Shaping a minibinder against a Flavobacteriales UPF0301 protein

The target was the UPF0301 protein CMP75_04075 from a Flavobacteriales bacterium, or possibly one domain of it: MKLLKPHKGHLLISEPNMLDPNFKRSVILLTNHNEIESVGFILNQPTKVGINDLIDDFPSFDAPVYIGGPVQKETLHFIHSMGDLIDGSIHVGENLYWSGNFQTLMKLVTEKKIFSSQIRFFVGYSGWGAGQLERELEEQSWIIAPGNSEIALRQHNQKLWKNFISQMDKEYAIWANMPEDPSLN

The starting design was a 67-residue minibinder: MRRREEVFFNFRGREYEALFSDLGFQVIQDADRIYLVSYNRRTGRVRIFDLDGRLLGDQRPDRVRRR

Backbone model:
Amino acid sequence: MKLLKPHKGHLLISEPNMLDPNFKRSVILLTNHNEIESVGFILNQPTKVGINDLIDDFPSFDAPVYIGGPVQKETLHFIHSMGDLIDGSIHVGENLYWSGNFQTLMKLVTEKKIFSSQIRFFVGYSGWGAGQLERELEEQSWIIAPGNSEIALRQHNQKLWKNFISQMDKEYAIWANMPEDPSLN
Amino acid sequence: MRRREEVFFNFRGREYEALFSDLGFQVIQDADRIYLVSYNRRTGRVRIFDLDGRLLGDQRPDRVRRR
């Protein structure tokens, strides 16, 4: 792969024969990657359960929760494009942030200063320990692609995995055939 | 200190023990089925949703224990 080292803000696209049922046909945004751990969120496992269905004290806000991964499923996480408006946010890519002060978020929701297109909620996360993601990349379990806020916050993502895989298959097939088929001139 | 309740409830013939923190939600799983669960501290009720947002249960727990 051209992106040989994973980095926060990258996407991990599961290979088509992935055996782990948690990650079959998944696209994961990495929000942290260092020598000790990697943390990510599955972008294409929405539920139709709203944030207000799960959290009684959260201000009225019409946004679904996503399954972010199998680790600590009782924890809530979020990514957003609000930047410094949510203090304590971690920059992970172009116009893309992870976490931040939850009270600030609730205030912005109450004041109607944030829209559902600018934020994504996850229950649980995807986690890798030291060296684990690198080993899974060596085993070709994941394809790395660049990410951004548009991909990460895309509301209609049921075909996200298929679109990435189909694009890669086309490019691979085109490259594999171009030197041997002059009729493609 | 954060509020924590250990909530015991029966759902579709299975008994569940779930720990709820300040946000009052949990995820339970039965084989390949995933349910999202909320515990409303004001009403004392447990609500159980499938991933399609259907409310499958709205019930009082069998027991609640503070942690």

The site centred on a hydrophobic patch formed by the target's Val49, Leu54, Ile55, Leu76 and Val123, bordered by charged residues including Asp53, Asp56, Lys73 and Glu74. The binder met it with its third, fourth and fifth strands and nearby loops. All structures and binding changes here were computed, reflecting a model's assessment of each interface, and none was measured.

The first design had glutamate in place of Gln29, which hydrogen-bonded to the target's Lys73, and tyrosine in place of Phe49, which lay against the target's Val49 and Asp53. It was expected to be a stronger binder and became the current lead. Glu29 formed a salt bridge with that lysine, while Tyr49 kept the old ring's contacts. The charge pairing was a plausible cause, though neither substitution was tried alone.

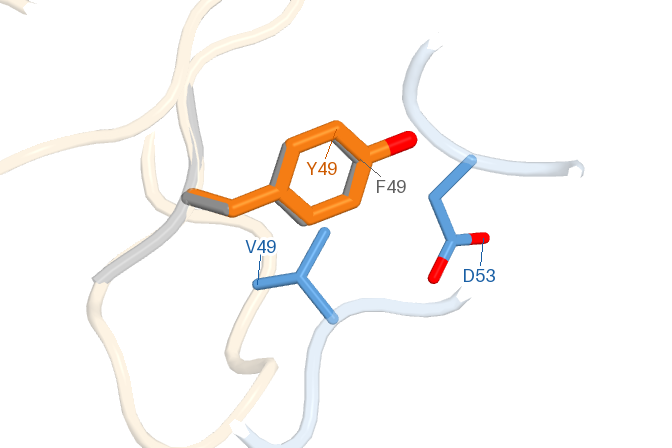
Tyrosine in place of Phe49 beside the target's Val49 and Asp53, with the old side chain gray, the new one orange and target residues blue. Each close-up shows one of several predicted models, with close polar atoms joined by dashes; the discussion ignores those that don't recur across predictions.

Next came leucine in place of Phe25, serine in place of Gln26, glutamate in place of Leu36 and alanine in place of Asp52. Phe25 spanned the target's Leu54, Ile55, Glu74, Thr75, Leu76 and Val123. Gln26 touched the target's Glu74, Leu36 its Val49 and Leu54, and Asp52 grazed its Lys48. A much weaker binder was expected, and the model could not place it reliably. Burying a charge at position 36 may have been costly.

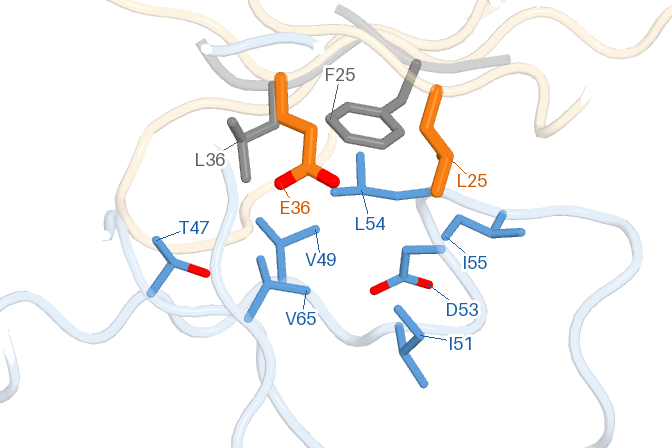
Leucine at 25 and glutamate at 36, overlaid on the lead's pose near the target's Val49, Leu54 and Ile55.

Another design put tyrosine in place of Asp50, which brushed the target's Val49, and isoleucine in place of Leu51, a loop residue that rested on the target's Thr47 and made a backbone hydrogen bond with its Lys48. It was expected to be a far weaker binder. Both positions kept their contacts, leaving the drop unexplained.

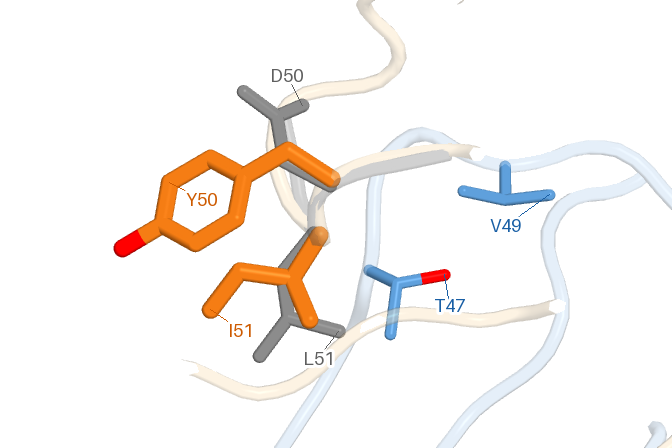
Tyrosine at 50 and isoleucine at 51 by the target's Thr47 and Val49.

Threonine in place of Phe25 was combined with histidine in place of Tyr49, phenylalanine in place of Asp50 and threonine in place of Leu51. The old residues covered the central patch and the target's Thr47 to Val49. The expectation was a much weaker binder. It settled in a different pose, with Thr25 hydrogen-bonded to the target's Leu76 backbone and His77, and Thr51 to its Glu37. Losing so much hydrophobic surface probably undid the original fit.

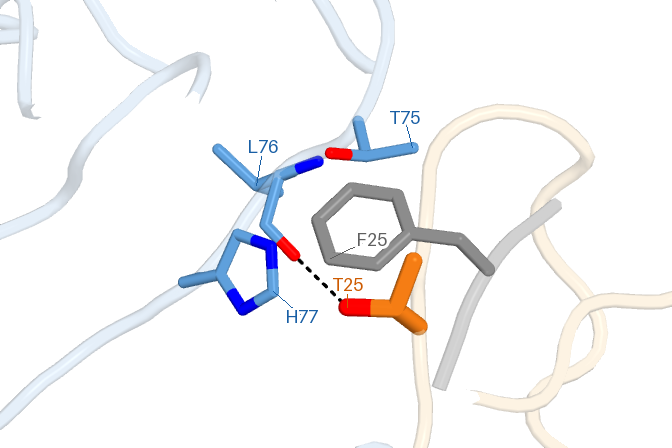
Threonine at 25 by the target's Thr75, Leu76 and His77, with the old binder overlaid on the new pose.

Tyrosine in place of Phe25, on the central patch, was then paired with asparagine in place of Leu51, on the target's Thr47. This design was expected to be a far weaker binder and had no dependable pose. Both substitutions added polar groups where hydrocarbon had met the target, perhaps without partners to satisfy them.

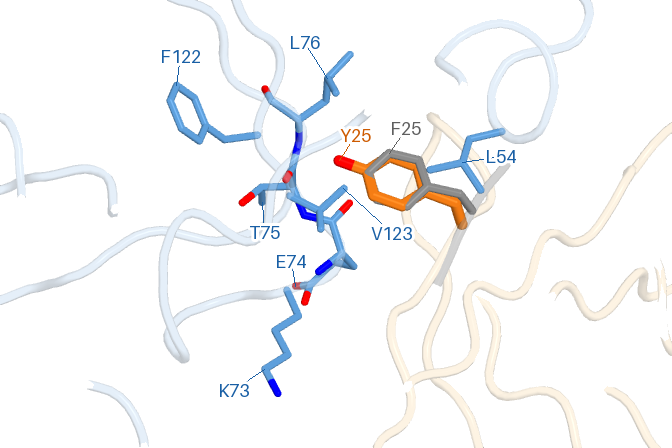
Tyrosine at 25 among the target's Leu54, Glu74, Leu76 and Val123.

The next design carried isoleucine in place of Ser38, which sat against the target's Leu54, and lysine in place of Arg42, which formed a salt bridge with the target's Asp57. A considerably weaker binder was expected, its placement uncertain. Lysine preserved the charge, so crowding by the branched isoleucine seemed the likelier cause.

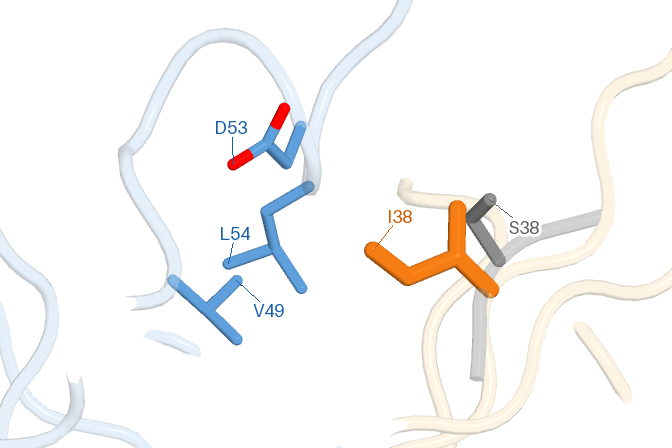
Isoleucine at 38 near the target's Val49, Asp53 and Leu54.

Asparagine in place of Tyr49 and histidine in place of Leu51 altered the binder's contacts with the target's Thr47, Val49 and Asp53. The result was expected to be a much weaker binder, and no trustworthy complex emerged. These polar replacements may have covered that edge of the patch poorly.

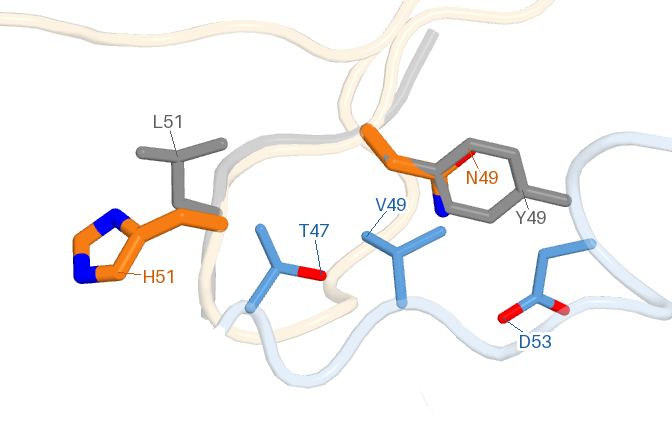
Asparagine at 49 and histidine at 51 beside the target's Thr47, Val49 and Asp53.

Proline went in place of Gly24, a loop residue skimming the target's Leu54, with tyrosine in place of Gln26, which touched the target's Glu74. This was expected to be a far weaker binder. Pro24 reached the target's Ile55 and Tyr26 stayed on its Glu74, so the contacts offered no explanation. The loop may have needed glycine's flexibility.

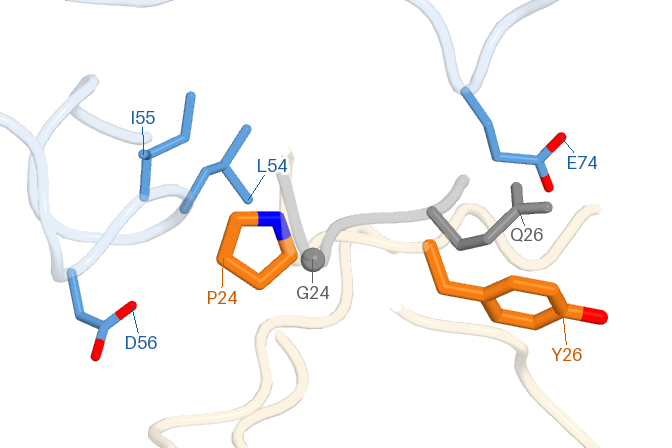
Proline at 24 and tyrosine at 26 with the target's Leu54, Ile55 and Glu74.

One design combined glutamine in place of Phe25, valine in place of Leu36, glutamate in place of Arg42 and phenylalanine in place of Tyr49. Arg42 had paired with the target's Asp57, while the others lay on the hydrophobic patch. The model expected a much weaker binder and found no convincing pose. A polar residue on the patch and an acid facing the target's aspartates were both plausible liabilities.

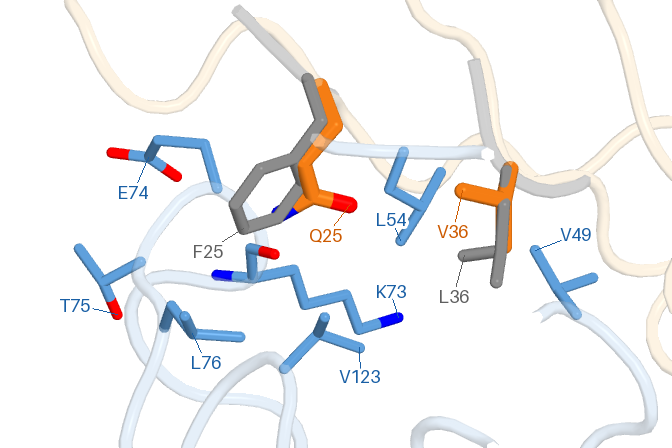
Glutamine at 25 and valine at 36, overlaid on the lead's pose near the target's Val49, Leu54 and Val123.

Isoleucine in place of Phe8 and aspartate in place of Ser21 changed positions with no lasting target contact. With them came leucine in place of Phe25 and phenylalanine in place of Tyr49, both on the patch. The design was expected to be a weaker binder. Leu25 held the target's Leu54, Glu74 and Val123 but lost its Ile55, Thr75 and Leu76, while Phe49 gained its Leu54. Reduced coverage might have mattered, but the cause could not be isolated.

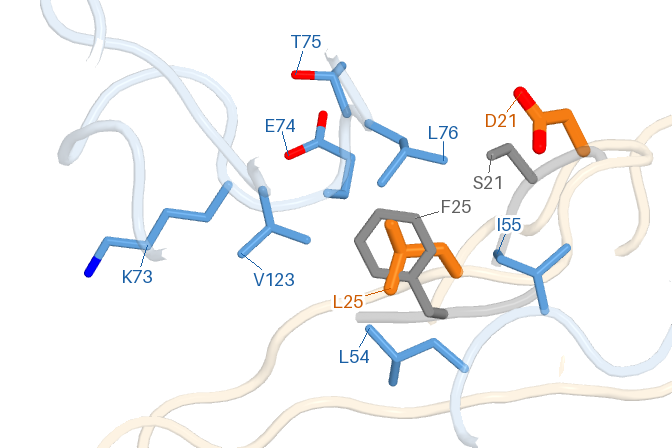
Leucine at 25 and aspartate at 21 near the target's Leu54, Glu74 and Val123.

Serine was then tried in place of both Phe25, on the central patch, and Leu51, on the target's Thr47. A far weaker binder was expected. Ser51 retained the old contacts, but Ser25 touched only the target's Leu54. Serine was probably too small and polar to cover the patch.

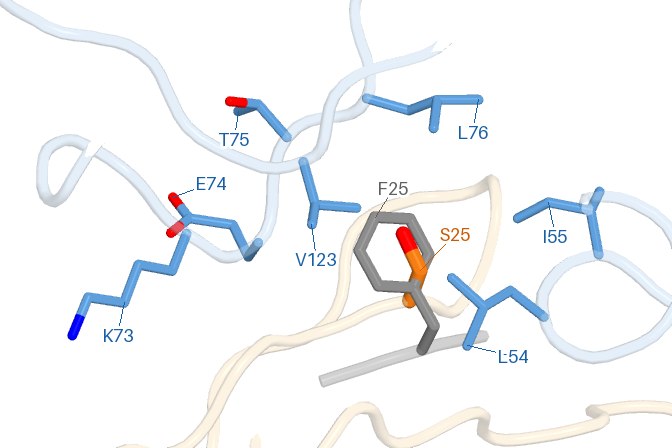
Serine at 25 facing the target's Leu54, Ile55, Leu76 and Val123.

Another design had tyrosine in place of Gly24, Val37 and Asn40, and isoleucine in place of Gly53. Asn40 hydrogen-bonded to the target's Asp56, while the others only grazed its Leu54, Lys48 or Val49. It was expected to be a much weaker binder, with no reliable placement. Bulky replacements for the glycines may have strained the binder's loops.

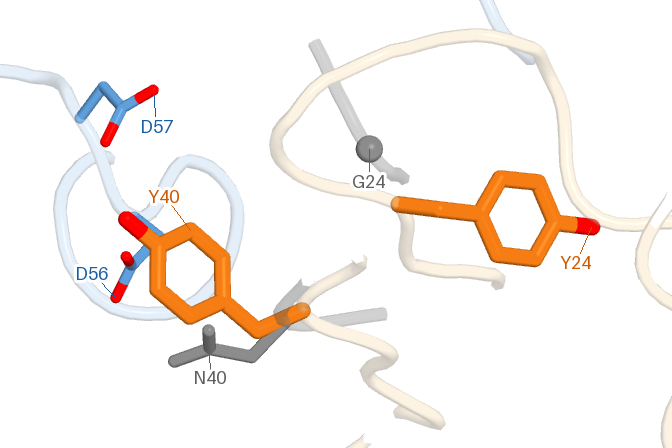
Tyrosines at 24 and 40, overlaid on the lead's pose near the target's Asp56 and Asp57.

Lysine in place of Leu23, which lay against the target's Ile55, Leu76 and Phe102, came with valine in place of Phe25 on the central patch. This design was expected to be a stronger binder and took over as the current lead. Lys23 kept the leucine's contacts, presumably through its long hydrocarbon stem, and Val25 touched just the target's Leu54 and Val123. Elsewhere, the binder's Leu19 and Ser21 engaged the target's Glu74, and its Gln26 reached the target's Lys73. Valine suits a strand and may have allowed a closer fit, though the lysine could equally deserve credit.

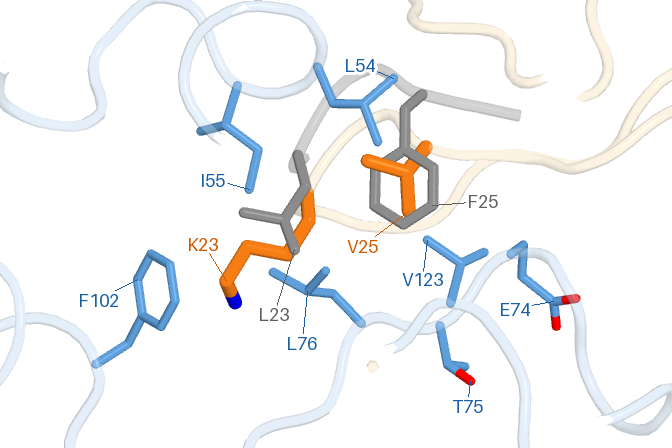
Lysine at 23 and valine at 25 with the target's Leu54, Ile55, Leu76, Phe102 and Val123.

On this lead, asparagine went in place of Gln26, which touched the target's Lys73 and hydrogen-bonded to its Glu74 backbone, and alanine in place of Ser38, against the target's Leu54. Expected binding was essentially unchanged, so the lead stood. Asn26 touched only the glutamate and lost the hydrogen bond, while Ala38 stayed on the leucine. Apparently neither that bond nor the serine hydroxyl was essential.

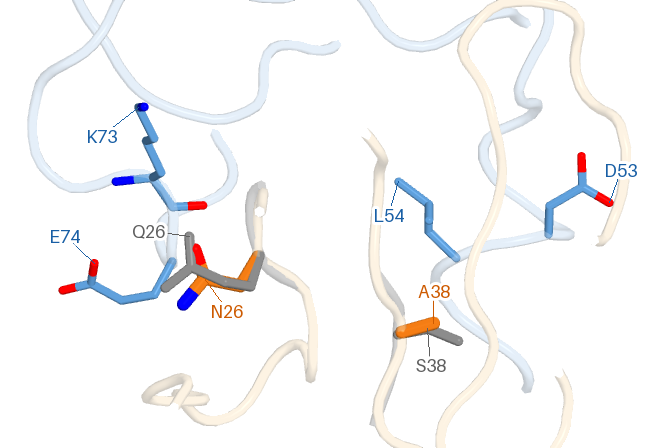
Asparagine at 26 and alanine at 38 near the target's Leu54, Lys73 and Glu74.

Asparagine in place of Gln26, beside the target's Lys73 and Glu74, was also paired with glutamate in place of Asp52, which skimmed the target's Lys48. The design was expected to bind about as well as the lead and was set aside. Glu52 formed a salt bridge with Lys48, but Asn26 again lost its hydrogen bond, and Val25 slipped off the target's Val123. Gains and losses may have cancelled.

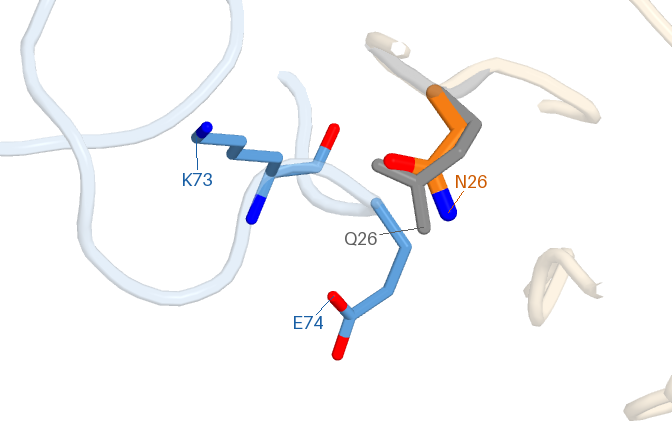
Asparagine at 26 beside the target's Lys73 and Glu74.

Alanine in place of Gly24, at the edge of the target's Leu54, accompanied arginine in place of Leu36, which rested on the target's Thr47, Val49 and Leu54. A far weaker binder was expected, and the pose was unresolved. Like glutamate earlier, arginine put a charge on a hydrophobic surface, though losing the glycine may also have hurt.

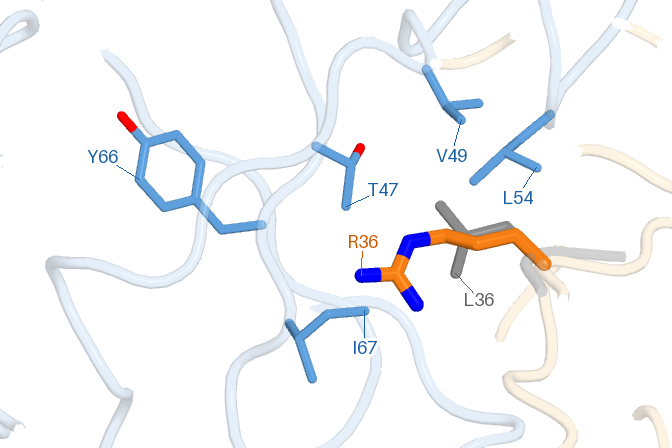
Arginine at 36, overlaid on the lead's pose near the target's Thr47, Val49 and Leu54.

Isoleucine in place of Glu29 and proline in place of Asn40 changed the binder's salt bridge to the target's Lys73 and its hydrogen bond to the target's Asp56. This was expected to be a weaker binder. Ile29 scarcely reached the lysine, and Pro40 touched the aspartate without bonding. Losing these polar links was a likely cost, and proline may have disturbed its strand.

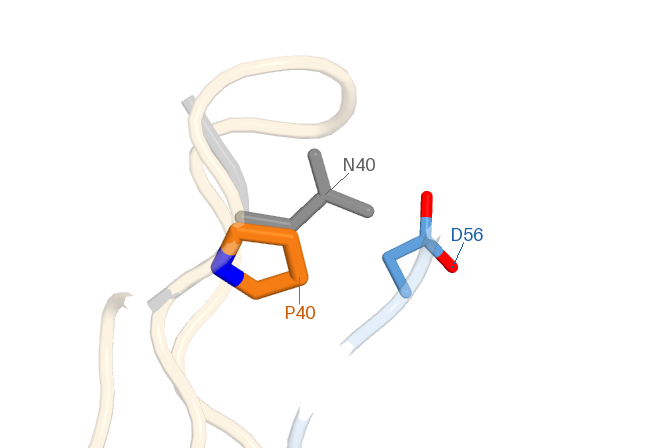
Proline at 40 next to the target's Asp56.

Asparagine in place of Gln26 and alanine in place of Ser38 returned, joined by isoleucine in place of Val27 and glutamine in place of Ile34. Val27 had touched the target's Lys73 and Val123, while Ile34 grazed its Gln45. The design was expected to be a stronger binder and became the current lead. Ile27 extended to the target's Ile67, which Gln34 only brushed. Asn26 and Ala38 kept their neighbours, and Asn40 lost its hydrogen bond. Because the substitutions at 26 and 38 had been neutral together, the gain pointed to positions 27 and 34, most plausibly the isoleucine's added hydrophobic reach.

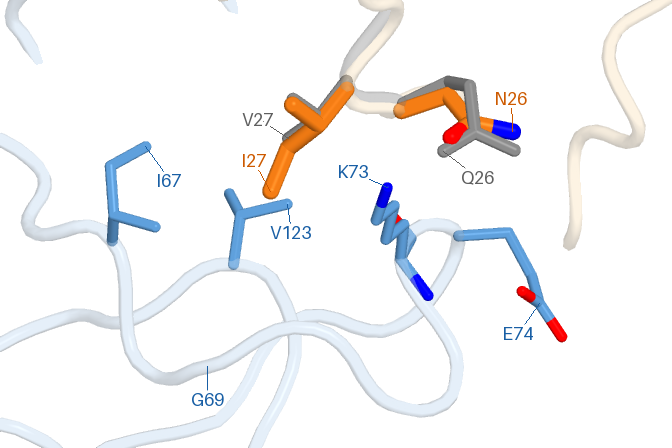
Asparagine at 26 and isoleucine at 27 with the target's Ile67, Lys73, Glu74 and Val123.

That design was the best overall, expected to be a much stronger binder than the start, with a confidently modelled interface. It carried Lys23, Val25, Asn26, Ile27, Glu29, Gln34, Ala38 and Tyr49: MRRREEVFFNFRGREYEALFSDKGVNIIEDADRQYLVAYNRRTGRVRIYDLDGRLLGDQRPDRVRRR

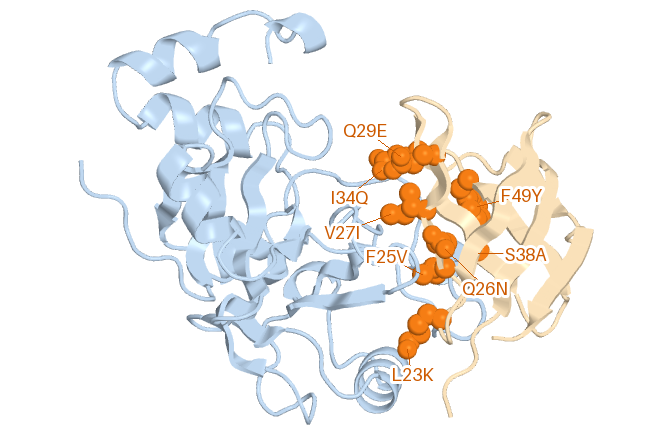
The final complex, with the target pale blue, the binder pale orange and side chains that differ from the start as orange spheres.

For this target, the predictions favored a hydrophobic strand surface over its Val49, Leu54, Ile67 and Val123, supplied by the binder's Val25, Ile27 and Leu36, with a small residue at 38 and an aromatic ring at 49. The binder's Lys23 covered the target's Ile55, Leu76 and Phe102, and its Leu51 held the edge at the target's Thr47 and Lys48. Around the rim, complementary charges were favored: the binder's Glu29 with the target's Lys73, and its Arg4 and Arg42 with the target's Glu74 and Asp56.

The predictions disfavored designs with polar side chains at binder position 25, charge at 36, bulk at 38, or any of the replacements tried for Gly24 and Leu51. These always came with other substitutions, so each warning remains an inference.